Biochemist: A leucine on one strand of our target, alanine acetyltransferase from Corynebacterium, is ringed by side chains from the starting design, a 75-residue minibinder.

The target sequence is: MAHVPALSNESIRLRPLLLSDAHDLTATCVDPLTQKYTTVPAGYALANAKEFITTEHDNLRWVITTRTSDRFCGQIELRPLVGEHNAMDVGYMTDPWSRGKGLMTSALLLAVDYAFSLGVRRIELRTDPHNKASQRVAEKAGFLCQGLHDD

The starting design is: MEQRFELLDPDIVGDLIDDLAEAPDLEERQRRLRRFIEEEPEKARELGRAYVERLLSLSLEEFRRFRRLNAARSR

Structural biologist: That is target Leu144. The binder's N-terminal strand pairs with the target strands carrying Leu125 and Leu144, and its last two helices lie alongside. All structures and binding effects here are computed, and would take experiments to confirm. Residues we mention above 75 are the target's, and the rest are the binder's.

Biochemist: What happens with phenylalanine in place of Gln3 and tyrosines in place of Arg54, Arg65 and Phe66?

Structural biologist: Gln3 pairs with target Thr127; on the helices, Arg54 and Phe66 touch Leu144, and Arg65 forms a salt bridge with Glu139. The set is predicted to impair binding severely. No reliable pose emerges, so the damage cannot be located.

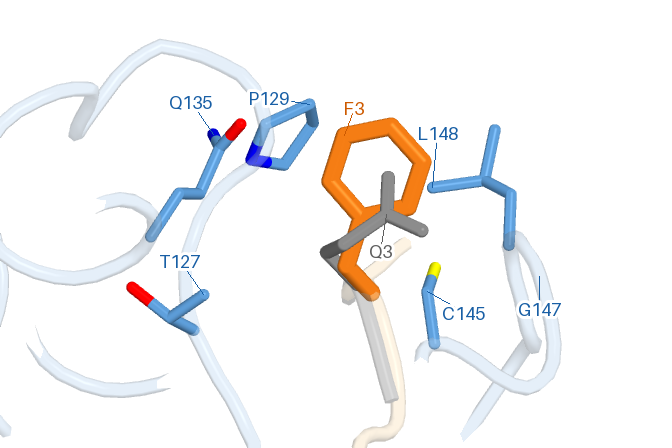
Phenylalanine (orange) in place of Gln3 (gray), with target Thr127, Gln135 and Cys145 in blue. Each close-up shows one of several predicted models, with close polar atoms joined by dashes; the text follows the consensus of the predictions, so the two can differ.

Biochemist: And serines in place of Glu2 and Phe5, tyrosine in place of Arg4 and valine in place of Pro10?

Structural biologist: Glu2 and Arg4 form salt bridges with target Arg126 and Glu124, Phe5 nestles among Leu125, Ala138 and Phe143, and Pro10 meets Phe116. This design is far inferior by the score and has no dependable placement. Losing both bridges and a large ring may unseat the strand.

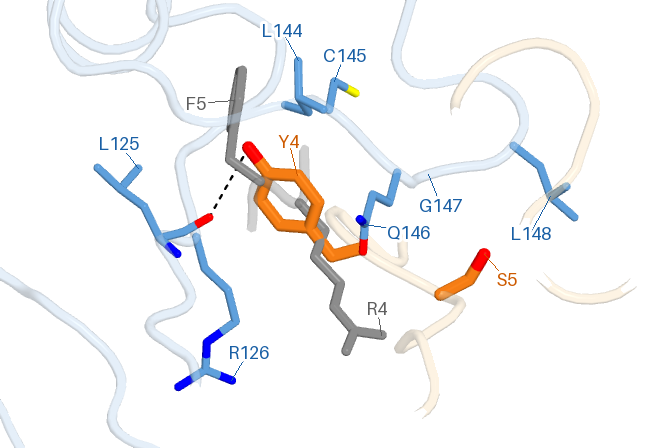
Tyrosine in place of Arg4 and serine in place of Phe5, with target Leu125, Arg126 and Gln146.

Biochemist: What about just valine in place of Phe5?

Structural biologist: The ring also reaches target Thr127 and Gln135. The mutation is expected to reduce affinity greatly. Valine keeps the backbone hydrogen bond to Leu125 but loses Thr127, Gln135 and Ala138, so it seems too short for this pocket, despite being hydrophobic.

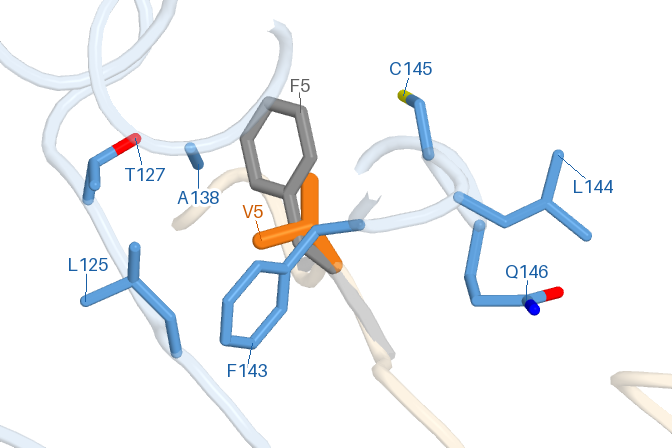
Valine in place of Phe5, with target Leu125, Ala138 and Phe143.

Biochemist: Methionine in place of Arg54?

Structural biologist: From the fourth helix, Arg54 touches target Leu144 and Gln146 and hydrogen-bonds to the Cys145 backbone. Methionine is predicted to impair binding sharply. It touches all three but cannot make that bond, and the bond from binder Asn70 to Gly142 and the contact of Leu55 with Leu144 also disappear. These losses may matter collectively.

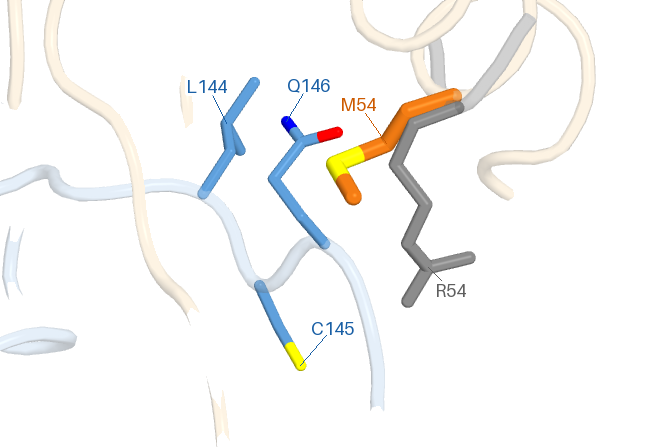
Methionine in place of Arg54, with target Leu144, Cys145 and Gln146.

Biochemist: Arginine in place of Glu46?

Structural biologist: Glu46, on the third helix, forms a salt bridge with target Arg121. Reversing its charge is expected to reduce affinity. Two positive side chains now sit close together and presumably repel.

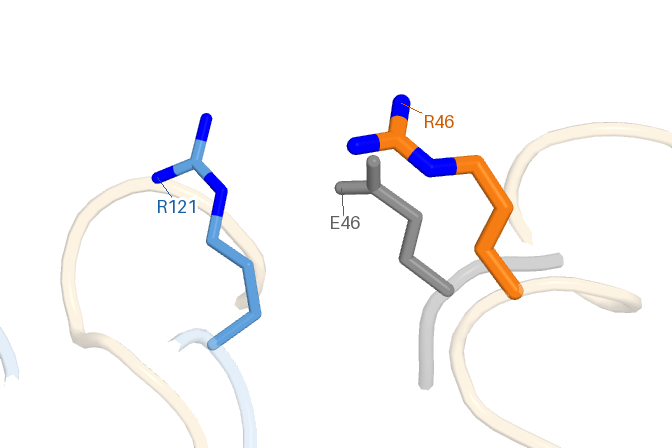
Arginine in place of Glu46, with target Arg121.

Biochemist: How does tyrosine in place of Phe66 fare alone?

Structural biologist: Phe66 rests against target Leu144 from the last helix. Tyrosine is inferior by the score, leaving the starting design as the running best. The ring still meets Leu144, so the contacts offer no clear explanation; perhaps the hydroxyl is costly to bury.

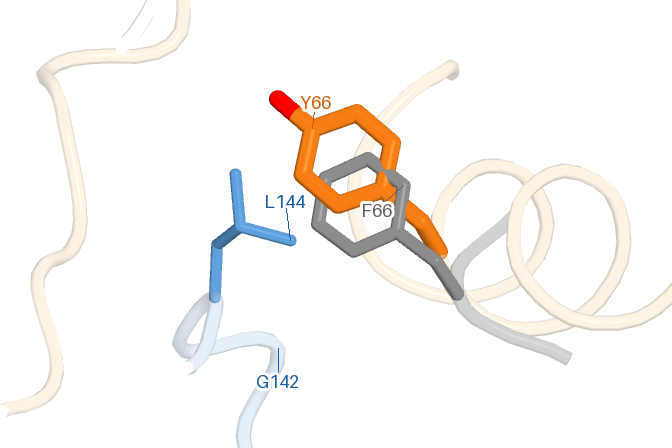
Tyrosine in place of Phe66, with target Gly142 and Leu144.

Biochemist: Lysine in place of Glu6, with proline in place of Asp9?

Structural biologist: Glu6 bridges to target Arg122 but lies near the like-charged Glu124. Asp9, just past the strand, touches Phe116 and makes a backbone bond with Arg121. The pair is predicted to improve binding and gives the new running best. Lys6 lies against Arg122 and Gln146, Pro9 keeps its neighbors without the backbone bond, and binder Asp11 gains a salt bridge to Arg121. Less repulsion from Glu124 or a stiffer loop could be responsible.

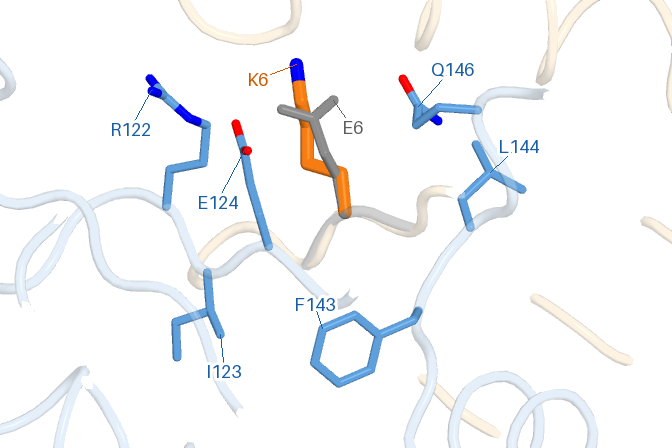
Lysine in place of Glu6, with target Arg122, Glu124 and Gln146.

Biochemist: Phenylalanine in place of Leu69?

Structural biologist: In the running best, this residue of the last helix touches only target Lys140. The mutation is expected to enhance affinity and is carried forward. The ring spans Glu139 and Lys140, probably covering more of the target helix than leucine can.

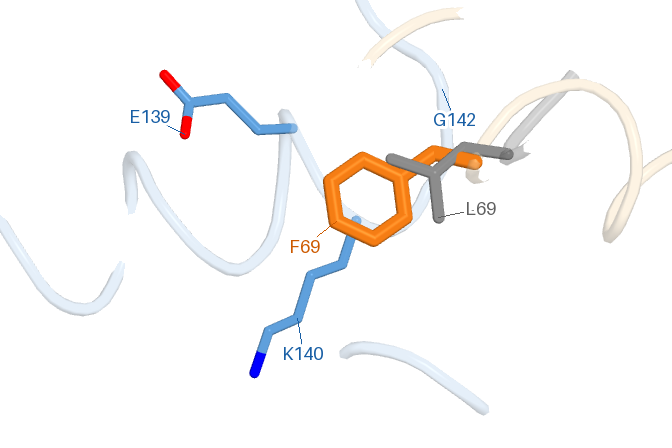
Phenylalanine in place of Leu69, with target Glu139 and Lys140.

Biochemist: Now arginine in place of Lys6, phenylalanine in place of Leu7, valine in place of Leu55 and aspartate in place of Phe69?

Structural biologist: Lys6 touches target Arg122, Leu7 sits among Val112, Phe116 and Phe143, Leu55 meets Leu144, and Phe69 covers Glu139 and Lys140. By the score this is far inferior to the running best, and its pose is uncertain. Crowding at position 7 and an acid near Glu139 are plausible causes.

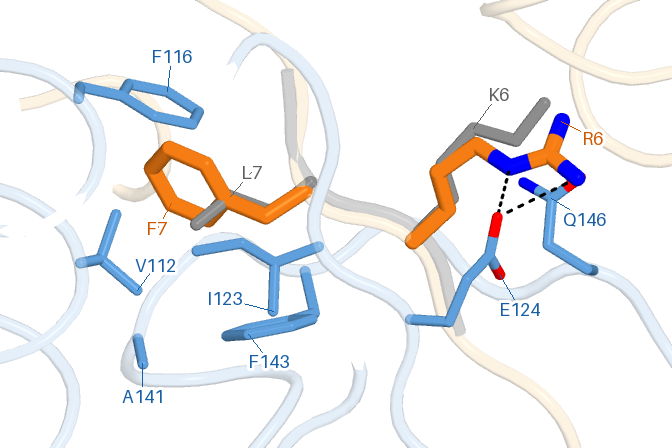
Phenylalanine in place of Leu7 and arginine in place of Lys6, with target Val112, Phe116 and Glu124.

Biochemist: Glutamine in place of Met1, glycine in place of Leu7, tryptophan in place of Ile12 and lysine in place of Arg73?

Structural biologist: Met1 touches target Leu148 and Asp150, Leu7 occupies its hydrophobic hollow, Ile12 meets Arg121, and Arg73 meets Leu109. Together these are expected to reduce affinity greatly, with no convincing complex. Glycine would empty the hollow and loosen the strand, though its effect is not isolated.

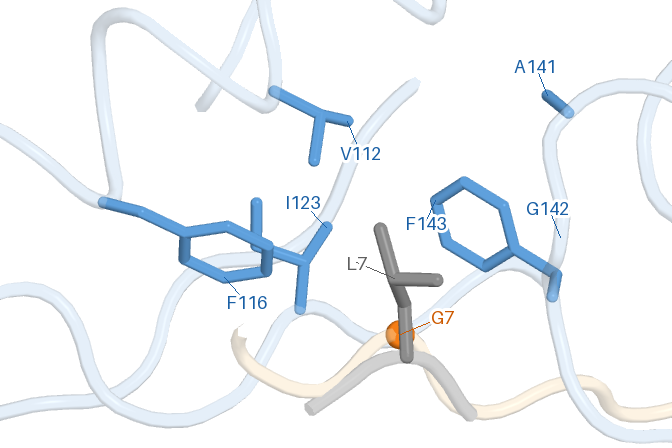
Glycine in place of Leu7, with target Val112, Phe116 and Phe143.

Biochemist: Leucine in place of Lys6?

Structural biologist: Lys6 lies against target Arg122 and Gln146, its backbone bonded to Leu144. Predicted binding is about unchanged, so lysine stays. Leucine makes the same contacts, suggesting that a positive charge is unnecessary here.

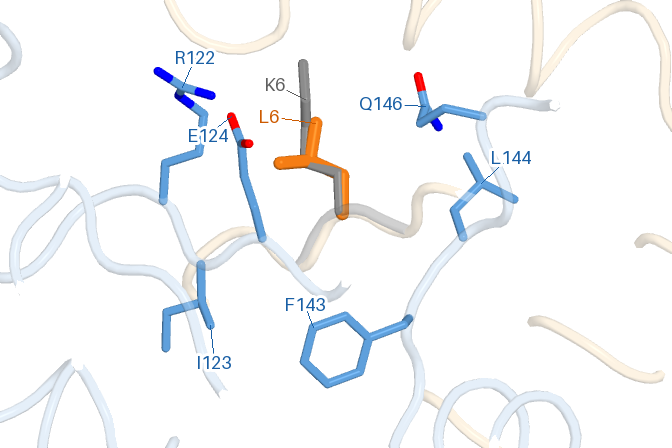
Leucine in place of Lys6, with target Arg122, Leu144 and Gln146.

Biochemist: What of aspartates in place of Glu2 and Asn70, valine in place of Gln3 and leucine in place of Arg73?

Structural biologist: Glu2 touches target Arg126 and Asp151, Gln3 and Asn70 hydrogen-bond to the backbones of Leu148 and Gly142 respectively, and Arg73 touches Leu109. The combination is predicted to impair binding heavily. Both of those bonds vanish and Asp2 sits near the negative Asp151, which may outweigh Leu73's added contacts with Ala141 and Gly142.

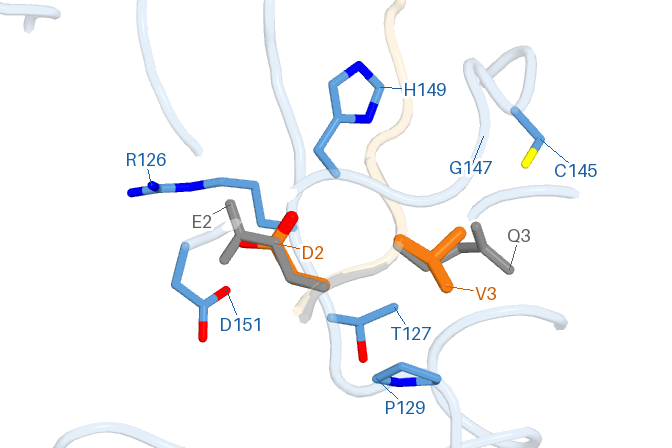
Valine in place of Gln3 and aspartate in place of Glu2, with target Arg126, Pro129 and Asp151.

Biochemist: Isoleucines in place of Pro9 and Phe66, glycine in place of Glu46 and methionine in place of Leu58?

Structural biologist: Pro9 touches target Phe116 and Arg121, Glu46 bridges to Arg121, and Leu58 and Phe66 flank Leu144. The design is far inferior by the score. The binder shifts, the Glu46 bridge goes, and positions 58 and 66 both leave Leu144. The helices seem to lose their footing, although Ile9 gains a backbone bond to Arg121.

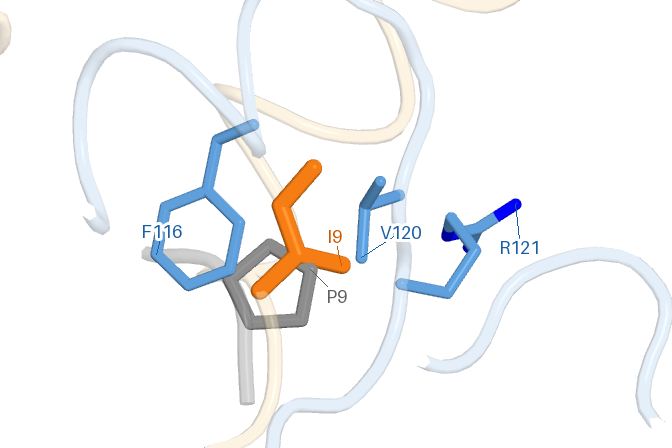
Isoleucine in place of Pro9, with target Phe116, Val120 and Arg121.

Biochemist: Aspartate in place of Phe5 and isoleucine in place of Pro10?

Structural biologist: Phe5 fills the pocket by target Leu125, while Pro10 now only grazes Phe116. These mutations are expected to reduce affinity steeply, and no trustworthy pose results. A charge in that largely nonpolar pocket is the likelier culprit.

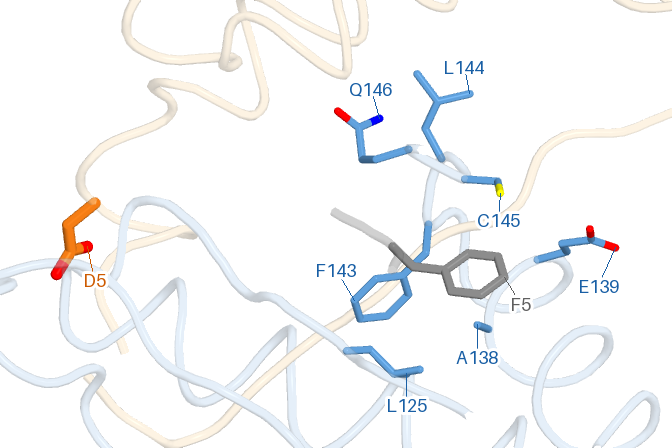
Aspartate in place of Phe5, overlaid on the earlier design's pose, with target Leu125, Ala138 and Phe143.

Biochemist: Valine in place of Lys6, arginine in place of Gln30, alanine in place of Arg54 and methionine in place of Leu58?

Structural biologist: Lys6 touches target Arg122 and Gln146, Gln30 has no lasting target contact, Arg54 bonds to the Cys145 backbone, and both it and Leu58 touch Leu144. This design is superior by the score and becomes the running best. Val6 and Met58 keep the old contacts, Arg30 stays off the interface, Ala54 touches Leu144 and Gln146, and binder Arg4 regains its bridge to Glu124. Valine's preference for strands may help, but no mutation can be credited alone. Evidently the Arg54 hydrogen bond is dispensable here, so methionine's earlier trouble may have been one of fit.

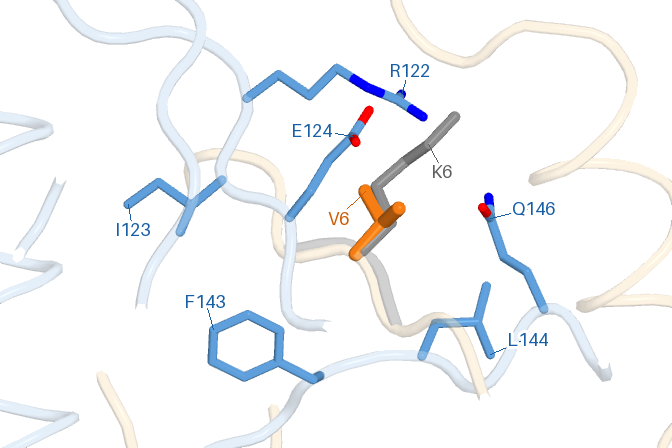
Valine in place of Lys6, with target Arg122, Glu124 and Gln146.

Biochemist: Methionine in place of Arg4, leucines in place of Val6 and Ala54, and tyrosine in place of Leu7?

Structural biologist: Arg4 bridges to target Glu124, Val6 and Ala54 touch Gln146, and Leu7 sits against Val112 and Phe116. The set is predicted to impair binding badly, leaving the binder without a clear position. Leucine was tolerated at position 6 before, so suspicion falls on the lost bridge or the added bulk at 7 and 54.

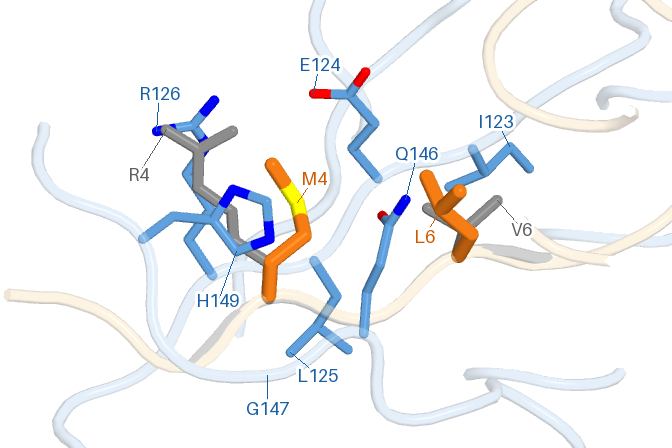
Methionine in place of Arg4 and leucine in place of Val6, with target Glu124, Arg126 and Gln146.

Biochemist: Isoleucine in place of Phe5 and threonine in place of Phe69?

Structural biologist: The first ring reaches target Thr127 and Ala138, and the second covers Glu139 and Lys140. Replacing both is expected to reduce affinity greatly. Ile5 stays in the pocket but misses Thr127 and Ala138, as valine did, and Thr69 touches only Gly142. Both are probably too small.

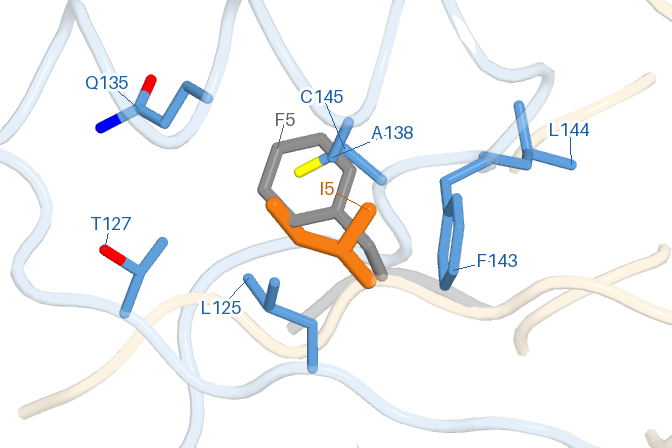
Isoleucine in place of Phe5, with target Leu125, Thr127 and Ala138.

Biochemist: Isoleucine in place of Met1 and tyrosine in place of Phe69?

Structural biologist: Met1 lies along target Leu148, His149 and Asp150, and Phe69 on Glu139 and Lys140. The design is about level by the score and is not kept. Ile1 retains only Leu148, while tyrosine preserves both ring contacts, suggesting that either aromatic serves.

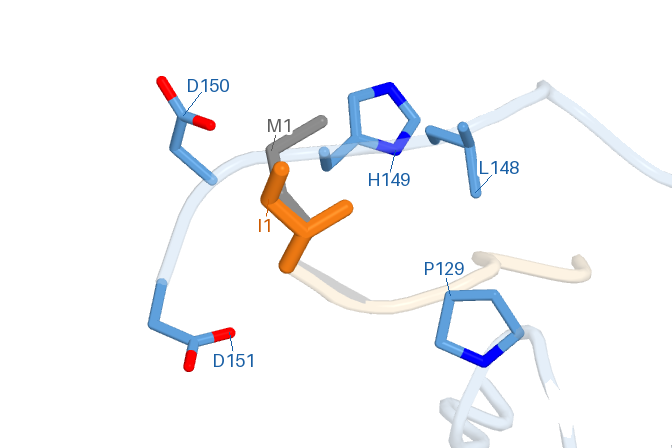
Isoleucine in place of Met1, with target Leu148, His149 and Asp150.

Biochemist: Lysine in place of Met1?

Structural biologist: Met1 again starts against target Leu148 through Asp150. Expected affinity is essentially the same, and methionine stays. Lysine touches His149 and Asp150 without forming a salt bridge; this chain end probably contributes little through its side chain.

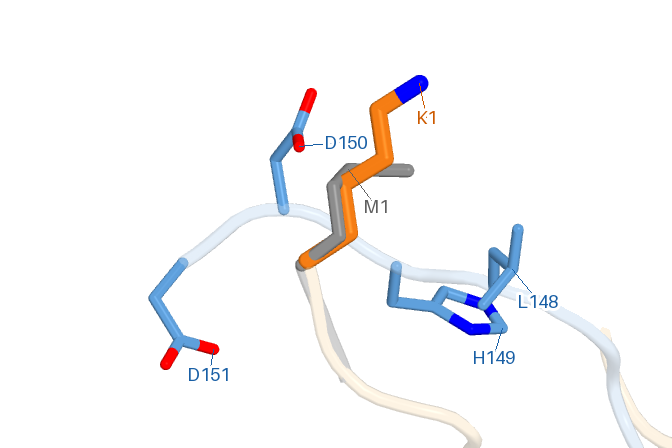
Lysine in place of Met1, with target His149, Asp150 and Asp151.

Biochemist: Which design is best overall?

Structural biologist: The one carrying Val6, Pro9, Arg30, Ala54, Met58 and Phe69. It is far superior to the start by the score, and its interface is confidently predicted.

Its sequence is: MEQRFVLLPPDIVGDLIDDLAEAPDLEERRRRLRRFIEEEPEKARELGRAYVEALLSMSLEEFRRFRRFNAARSR

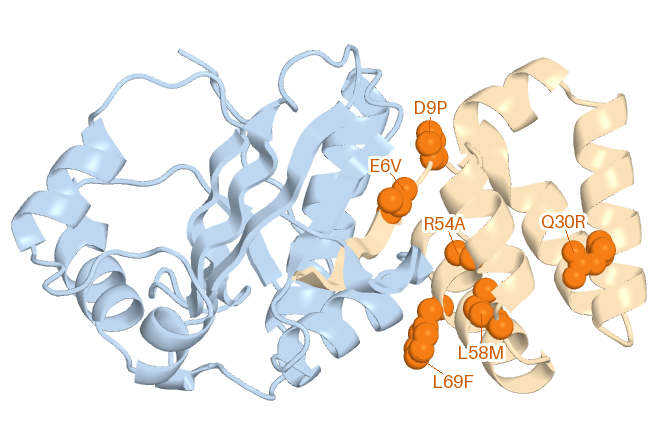
The final complex, with the target pale blue, the binder pale orange and side chains that differ from the start as orange spheres.

Biochemist: So what does this target want from a binder?

Structural biologist: The predictions favor a strand at positions 2 to 7 that pairs through its backbone with the target on both sides. Phenylalanine at 5 is the clearest side-chain preference, reaching across the pocket of target Leu125, Ala138 and Phe143. Leucine at 7 appears to suit the hollow by Val112 and Phe116, and arginine at 4 pairs with Glu124, though both are changed only alongside other residues. Position 6 accepts valine, leucine or lysine, proline fits at 9, and position 1 is tolerant.

On the helical side, they favor glutamate at 46 facing target Arg121, an aromatic ring at 69 over Glu139 and Lys140, and a largely nonpolar collar of Tyr51, Ala54, Leu55, Met58 and Phe66 around Leu144. They argue against smaller or charged residues at 5, a positive charge at 46, methionine at 54 and tyrosine at 66. More tentatively, they also disfavor resizing Leu7 or giving up the hydrogen bond from Asn70 to the target backbone.